The target is a bacterial TetR/AcrR family transcriptional regulator.

Target sequence: MRTRARLLRALLALLEEGPFEALSVRRICAEAGIGYATFFRHYPDKTALLDDLAADEISELLRESMAVLSRDDPYQACVALCRYVAEREALWRTLLTGGAAPILRETFVEQAREIAAVHGEPIPKGDCPLDLRITFAISATIEVLAWWLGQEDPPAIEDLARYLSRLVIEPTMRLPL

Starting binder: MSKYVTLIIIGLLMFYYVLFARNSKNGLKILRNGAKYLKREIKKTKNPKVKKILKEMLEFIEEMIKRLEEEED

Computed backbone of the complex, before any changes:
Amino acid sequence: MRTRARLLRALLALLEEGPFEALSVRRICAEAGIGYATFFRHYPDKTALLDDLAADEISELLRESMAVLSRDDPYQACVALCRYVAEREALWRTLLTGGAAPILRETFVEQAREIAAVHGEPIPKGDCPLDLRITFAISATIEVLAWWLGQEDPPAIEDLARYLSRLVIEPTMRLPL
Amino acid sequence: MSKYVTLIIIGLLMFYYVLFARNSKNGLKILRNGAKYLKREIKKTKNPKVKKILKEMLEFIEEMIKRLEEEED
Repeated sequence: MRTRARLLRALLALLEEGPFEALSVRRICAEAGIGYATFFRHYPDKTALLDDLAADEISELLRESMAVLSRDDPYQACVALCRYVAEREALWRTLLTGGAAPILRETFVEQAREIAAVHGEPIPKGDCPLDLRITFAISATIEVLAWWLGQEDPPAIEDLARYLSRLVIEPTMRLPL
Repeated sequence: MSKYVTLIIIGLLMFYYVLFARNSKNGLKILRNGAKYLKREIKKTKNPKVKKILKEMLEFIEEMIKRLEEEED
């Protein structure tokens, strides 16, 4: 029970200090106060620990953002998304940039093909297909967040949300379906 | 290969399905397509923790569908 929570907290704290790639399991264990052998009873490697942390954070992000989407305008949904990312900046930098970027692009291409296979309705000439609009919005959102996470002097989250809204949401939502 | 990448993409996909459904005349259709996609991903997923998260997302989408169907009354 407490072992998982200690390891997740330790990883989150260590991401503030340096890149995930440079972390050893021994260092994560030392930070958490957990024995080296005990770690491997819970996780096969440090990537599995990151996967577990990411799953919790992504699930929470979605729940919070969807609640806002149900009641508020698209700009406020973008603010909620950006605020949550900013509260966990080191984690999201790890997840969205660095060595993960090529994998994100490759996985996204596969999932875009799956989305296209699900969307069956013909699109009138000149209209942008829904699957392209959604897949473009996802790709652009990842790029905007990754850009922001890479800035030494990043804009405020209100400005970031405005960029996201103007560059991604407004163009993709205005196109005829 | 890391599974968090898959979670990020599916999470953003669901975020945008909900966003576009709330702001589109075709909202029910968008949500139904999203639910279909999630069902396929749930069947493909081996990891029980990931599968649980995907099922929670599907429950949210299905609740939104139900609410929109009631609003058509």

Every structure and outcome here is computed rather than measured, with each effect judged by comparing predictions of the complex.

Round 1 tries K36R+E56D, which is predicted to weaken binding relative to the starting design. The binder's R36 rests against target V118 as the lysine did, and its residue 56 only grazes target S59 in either form. Binder M1 loses touch with target I103, and binder R40 with V118, but the contacts offer no clear reason why these conservative changes do harm.

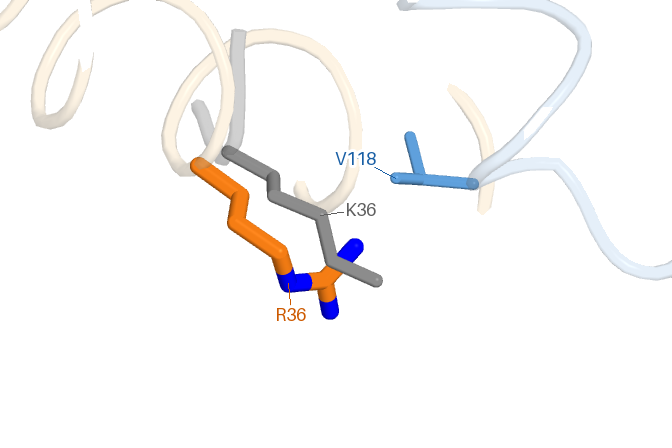
K36R beside target V118, with the old side chain in gray, the new one in orange and target residues in blue. In every panel, a dashed line is a polar contact in that particular model; the discussion ignores those that don't recur across predictions.

Round 2 introduces Y4R+I8V in the binder's first helix. Computed binding drops sharply, and the model can no longer place the binder reliably. Before the change, Y4 lies against target L50, D51, A54, L95 and A100, while I8 meets I58, W92, L95 and L96. A charge in this largely nonpolar patch or a shorter side chain against W92 could each be costly, and the round cannot separate them.

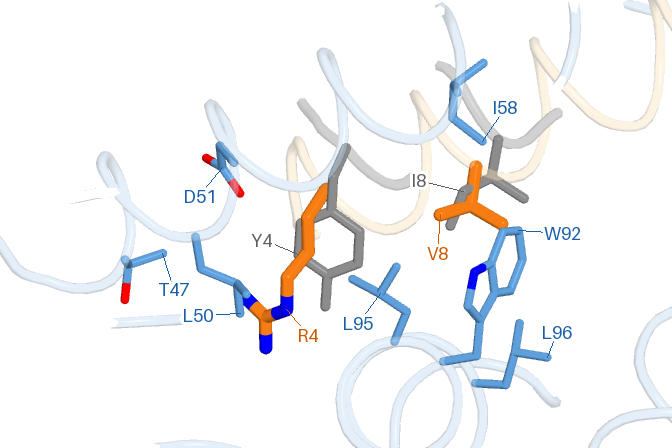
Y4R+I8V near target L50, D51, I58, W92, L95 and L96.

In round 3, S2K+F20I is predicted to stabilize the complex and becomes the best design so far. Binder residue 2 trades a hydrogen bond to target D51 for a salt bridge with E110, while the backbone of binder M1 picks up D51. Late in the first helix, I20 sits on target L130 and I134, where the phenylalanine touched R133, I134, T172 and M173. The new charge pair, a better fit of the smaller side chain, or both may account for the gain.

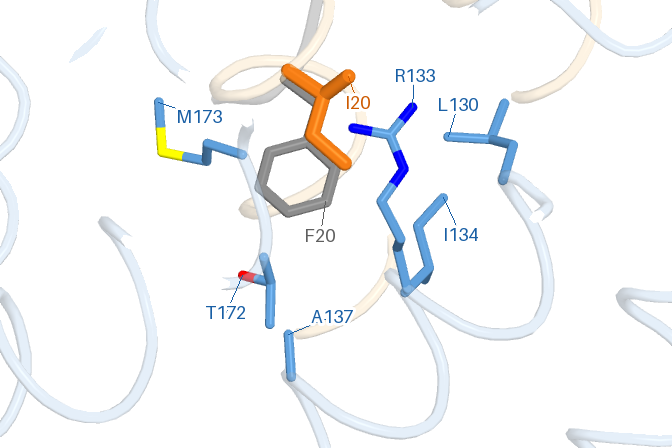
F20I among target L130, R133, I134, T172 and M173.

Round 4 tests Y37F in the second helix, leaving computed binding essentially unchanged, and the tyrosine stays. Removing the hydroxyl costs a hydrogen bond to target Q111, but the ring still covers E114, I115 and V118. That hydrogen bond therefore seems to add little.

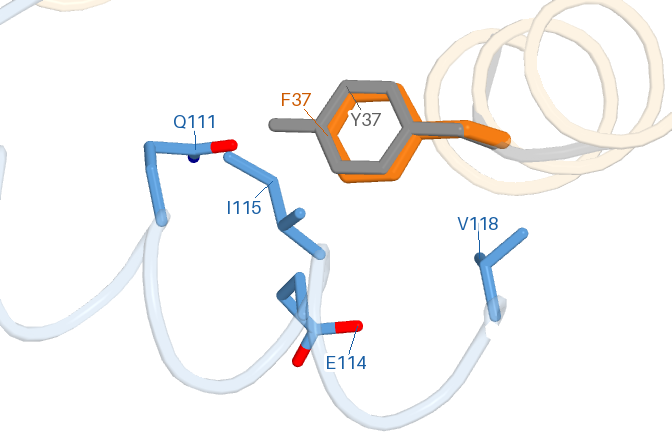
Y37F with target Q111, E114, I115 and V118.

With I9V+Y16V, round 5 falls far behind in the prediction and yields no trustworthy binding mode. In the best design so far, I9 contacts target T107, F108 and Q111, and Y16 lies against A137, I138, V168 and I169 while hydrogen bonding to T141. Valine can supply neither the tyrosine's reach nor its hydroxyl, which makes Y16V a plausible cause, although trimming I9 may contribute.

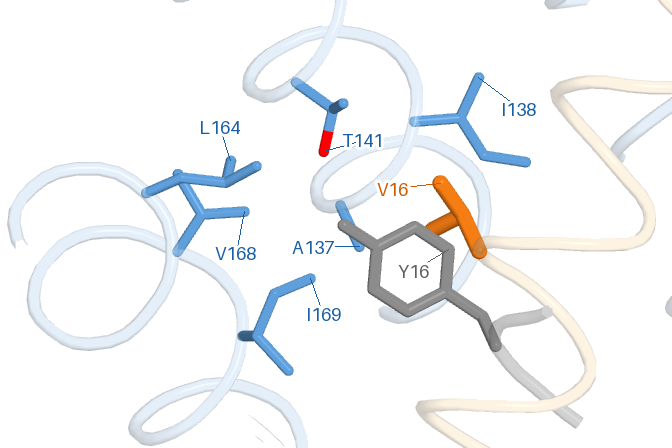
Y16V among target A137, I138, T141, V168 and I169.

Round 6 brings M1S+V5A, and computed binding goes up, so both mutations are carried forward. The binder's S1 still hydrogen bonds to target D51 but gives up the methionine's contacts with A100 and I103. Binder A5 reaches the same target residues as the valine, I103, L104 and T107. Smaller side chains may let this end of the helix settle more comfortably, though the contacts do not show a gain.

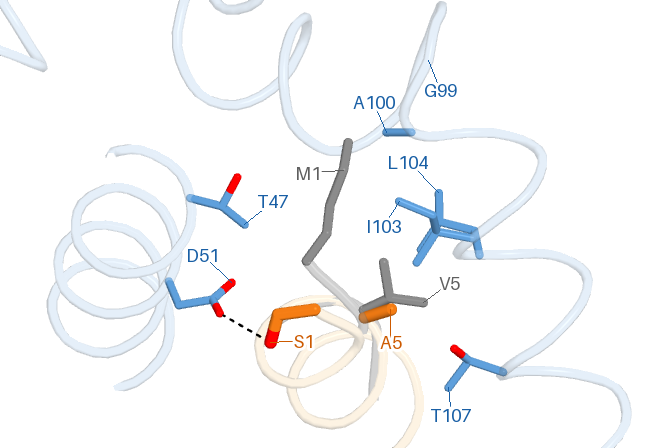
M1S+V5A near target D51, A100, I103, L104 and T107.

L7Q+Y37R, in round 7, is predicted to destabilize the complex and is dropped. The binder's Q7 keeps the leucine's neighbors, target A55 and I58, but presents them with a polar amide. Binder R37 retains the hydrogen bond to target Q111 and forms a salt bridge with E114, yet leaves I115 and V118, and binder K44 loses its own bridge to E114. Both mutations give up hydrophobic packing, which a relocated salt bridge probably cannot repay.

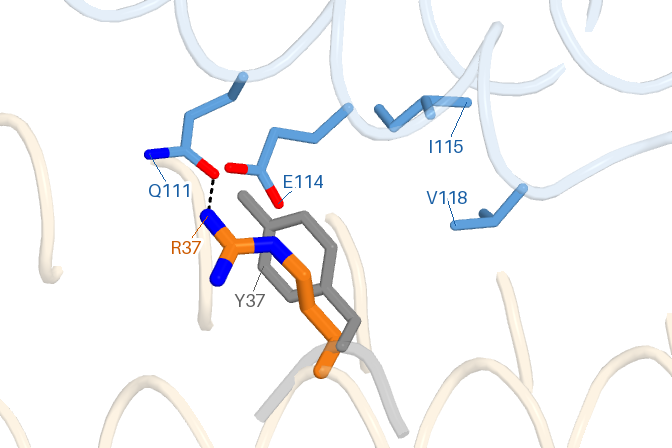
Y37R beside target Q111, E114, I115 and V118.

Round 8 makes L19A+S24D, which comes out ahead in the prediction and is the new best design so far. The binder's A19 stays on target L69 and M173 but no longer reaches P74 or I169, and binder F15 now touches I169 and M66. In the loop after the first helix, D24 forms a salt bridge with target R133, where the serine had no lasting partner. Either the added charge pair or the repacking around F15 could be responsible.

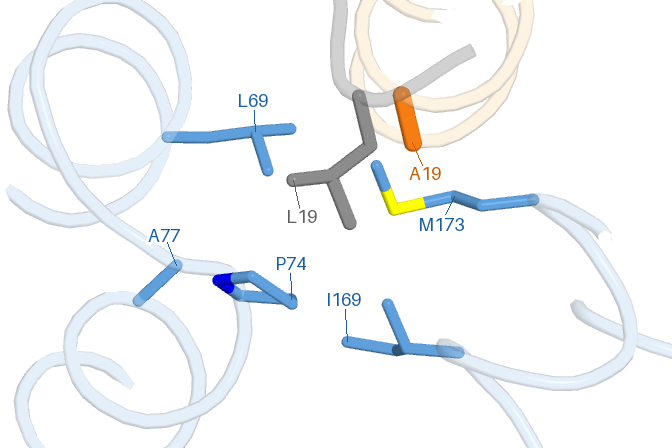
L19A among target L69, P74, I169 and M173.

For N33K+F60I in round 9, computed binding goes down. The binder's N33 sits against the target loop at G120 and E121 and hydrogen bonds to the E121 backbone. Lysine instead touches H119 and pairs with the E121 side chain, while binder K29 and R32 lose contact with that glutamate. In the third helix, I60 keeps target M66 but exchanges A67 for R63. Disturbed loop contacts or the missing aromatic ring may outweigh the new salt bridge.

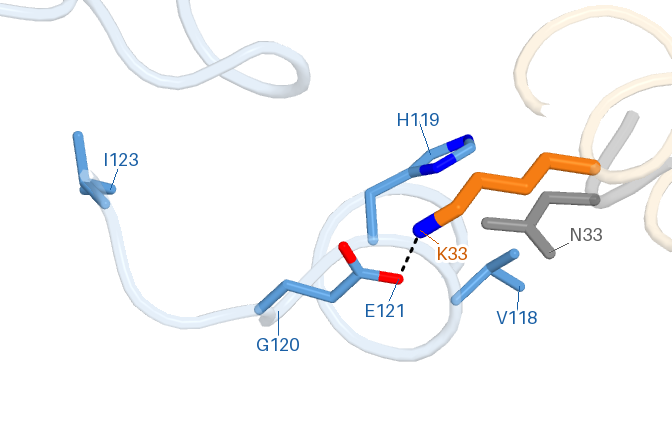
N33K beside target H119, G120 and E121.

Round 10 combines Y16E+I20P and is predicted to weaken binding severely, leaving the binder's position uncertain. Glutamate puts a charge where the tyrosine met target A137, V168 and I169 and bonded to T141. Proline replaces an isoleucine lying against target L130, R133, I134 and T172, and it also removes a backbone hydrogen bond donor from the helix. Either mutation could plausibly disrupt the interface alone.

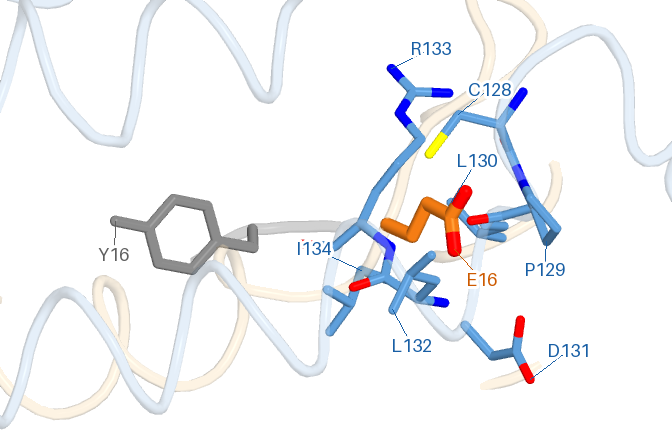
Y16E overlaid on the earlier design's pose, with target L130, D131, R133 and I134.

In round 11, F15R+Y37A is predicted to destabilize the complex greatly, and no dependable arrangement of the two chains emerges. Binder F15 had occupied a mostly nonpolar site formed by target S65, M66, L69, A77 and I169, an unlikely home for arginine's charge. Alanine at binder position 37 removes the ring that covered target E114, I115 and V118. With both aromatic groups gone at once, the loss cannot be assigned to one.

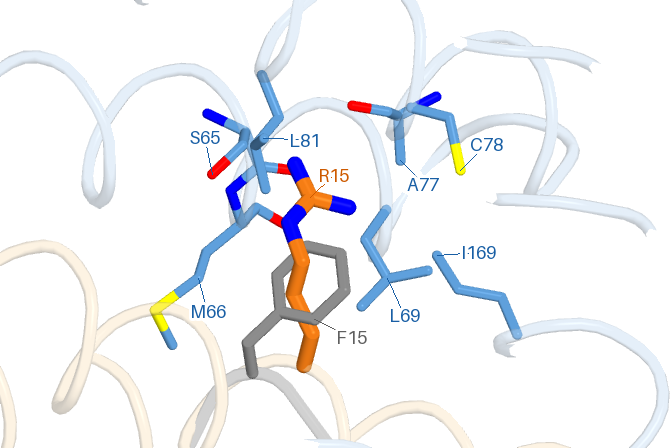
F15R overlaid on the earlier design's pose, among target S65, M66, L69, A77, L81 and I169.

Round 12 tries K29N+N33F, which comes out behind in the prediction. The lysine lay along target E121 and I123, whereas the shorter N29 finds no consistent partner. Binder F33 turns to target V118, H119 and L130, giving up the hydrogen bond to the E121 backbone, and binder N26, I30 and R32 also lose contacts with E121 or I123. The added hydrophobic packing apparently does not make up for releasing this target loop.

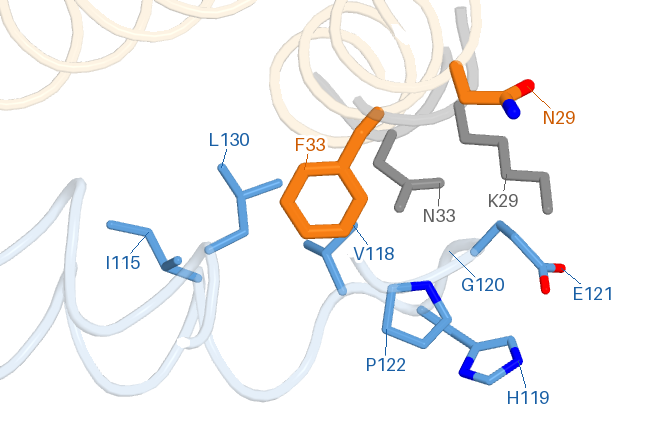
K29N+N33F near target V118, H119, G120, E121 and L130.

The mutations of round 13, I10N+K29R, lower computed binding. Binder N10 only brushes target Q111, against which the isoleucine packed. Binder R29 forms a salt bridge with target E121 but lacks the lysine's contact with I123, and farther away binder F15 slips off S65 and M66. As in rounds 7 and 9, a new charge pair comes with lost packing, which may be the more important change.

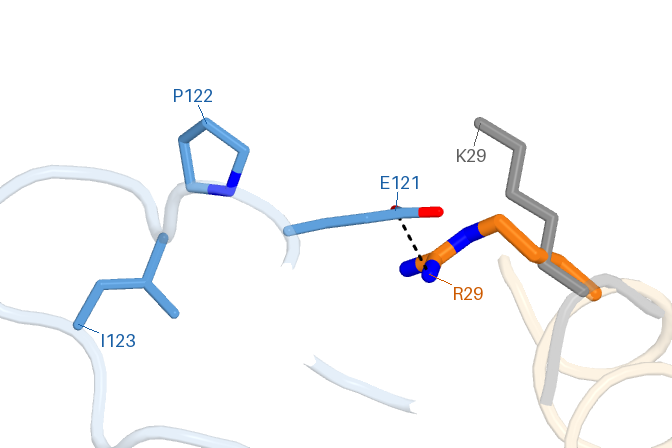
K29R beside target E121, P122 and I123.

Round 14 introduces I9F+K44V and is predicted to weaken binding. Binder F9 keeps target F108 and Q111 and extends to I115 and I138, but its neighbors I8 and I10 lose target L104 and Q111, respectively. Binder V44 cannot maintain the lysine's salt bridge to target E114. The larger ring may push the helix out of place, or the lost bridge may be the main cost.

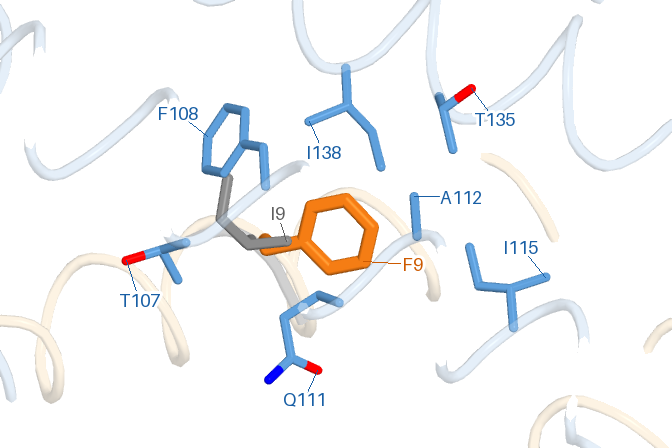
I9F among target F108, Q111, I115 and I138.

K49Y is the sole mutation in round 15, and it is predicted to destabilize the complex. The lysine, in the binder's third helix, forms salt bridges with target D52 and D56, hydrogen bonds to the D52 backbone and rests on A55. Tyrosine makes no persistent contact with the target. A positive charge thus appears valuable at this acidic patch, even with the target's R4 close by.

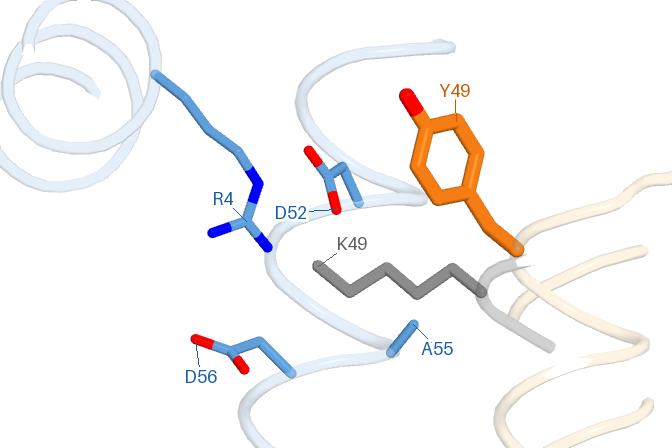
K49Y near target R4, D52, A55 and D56.

Round 16 tests L13A, which is predicted to strengthen binding and takes over as the best design so far. The leucine pressed against target I115, I134 and I138, all of which alanine only skims. Meanwhile binder I9 gains target I138, R22 gains L69 and N23 gains M173, although contacts with target L104 and I123 are lost. The leucine may have been too bulky, so that removing it lets other parts of the first helix move closer.

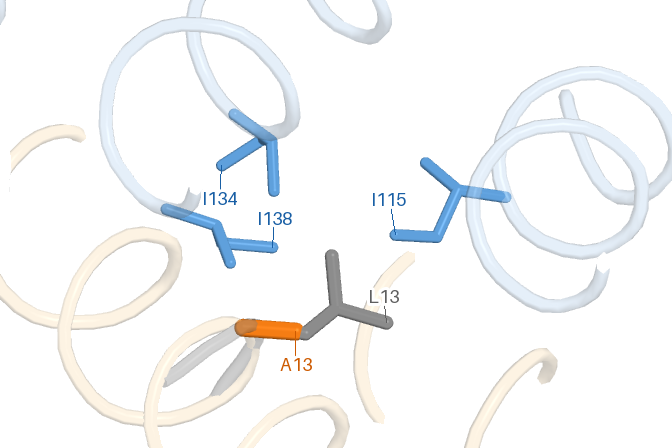
L13A facing target I115, I134 and I138.

Y17W, in round 17, comes out behind in the prediction. The larger ring finds no partner beyond target I134, which the tyrosine already touches. Elsewhere in the same helix, binder I10, F15 and I20 lose target Q111, S65 and R133, respectively. The extra bulk may shift the helix, and a new hydrogen bond from binder R67 to the backbone of target S70 does not seem to compensate.

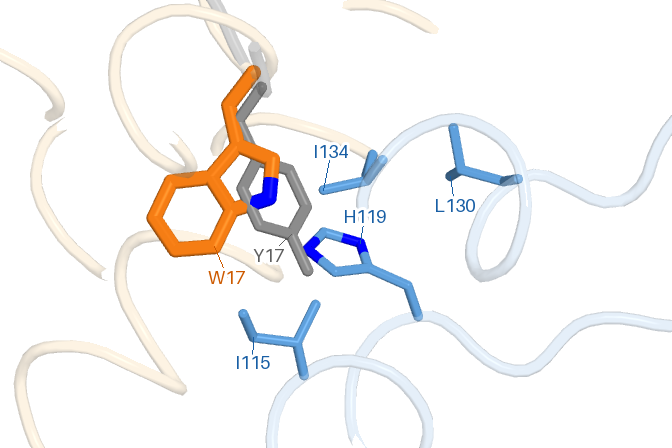
Y17W near target I115, H119, L130 and I134.

Round 18 makes S1H+Y4H, with no real change in computed binding, and the pair is not kept. Binder H1 preserves the backbone hydrogen bond to target D51 and adds contacts with T47 and I103. Binder H4 lies on target A54 and L95 as the tyrosine does and also hydrogen bonds to D51. Another ring seems acceptable at position 4, at least alongside H1.

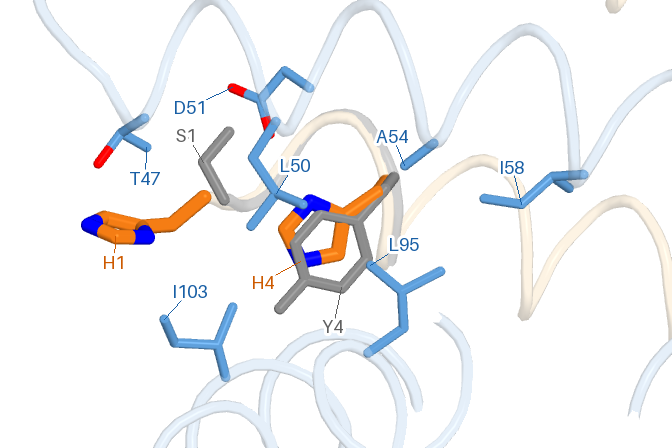
S1H+Y4H near target T47, D51, A54, L95 and I103.

The best design overall comes from round 16 and carries M1S+S2K+V5A+L13A+L19A+F20I+S24D. It finishes far ahead of the starting binder in the prediction, with a confidently modelled interface, although the bridge from binder D24 to target R133 is no longer among its contacts.

Final binder: SKKYATLIIIGLAMFYYVAIARNDKNGLKILRNGAKYLKREIKKTKNPKVKKILKEMLEFIEEMIKRLEEEED

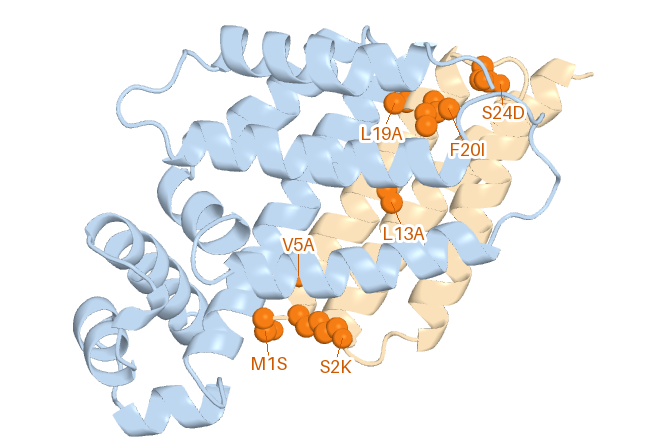
The whole final complex, with the target in pale blue, the binder in pale orange and side chains that differ from the start as orange spheres.

The predictions favor a binder whose first helix lays hydrophobic side chains along the target. These include a ring at binder position 4 against target A54 and L95, I8 against I58 and W92, I9 against F108 and I138, F15 against M66, L69 and I169, and Y16 against V168 and I169 with a hydrogen bond to T141. Every large predicted loss involves shrinking or charging at least one of these, though always in a pair of mutations. Binder L12 also sits in this core, against target I138 and I142, but is untested.

Between those side chains, the predictions favor less bulk. Alanine at binder position 13 helps on its own, and alanines at 5 and 19 and isoleucine at 20 each belong to a favorable pair. Tryptophan at 17 is disfavored, and phenylalanine at 9, proline at 20 and polar residues at 7 or 10 appear only in designs that fall behind.

Around the core, the models prefer an aromatic ring at binder position 37, with or without a hydroxyl, over target I115 and V118, and a lysine at 49 beside target D52 and D56. With less certainty, they support binder K2 near target E110, K44 near E114, and K29 and N33 along the E121 loop. They give no encouragement to trading established packing for a new salt bridge.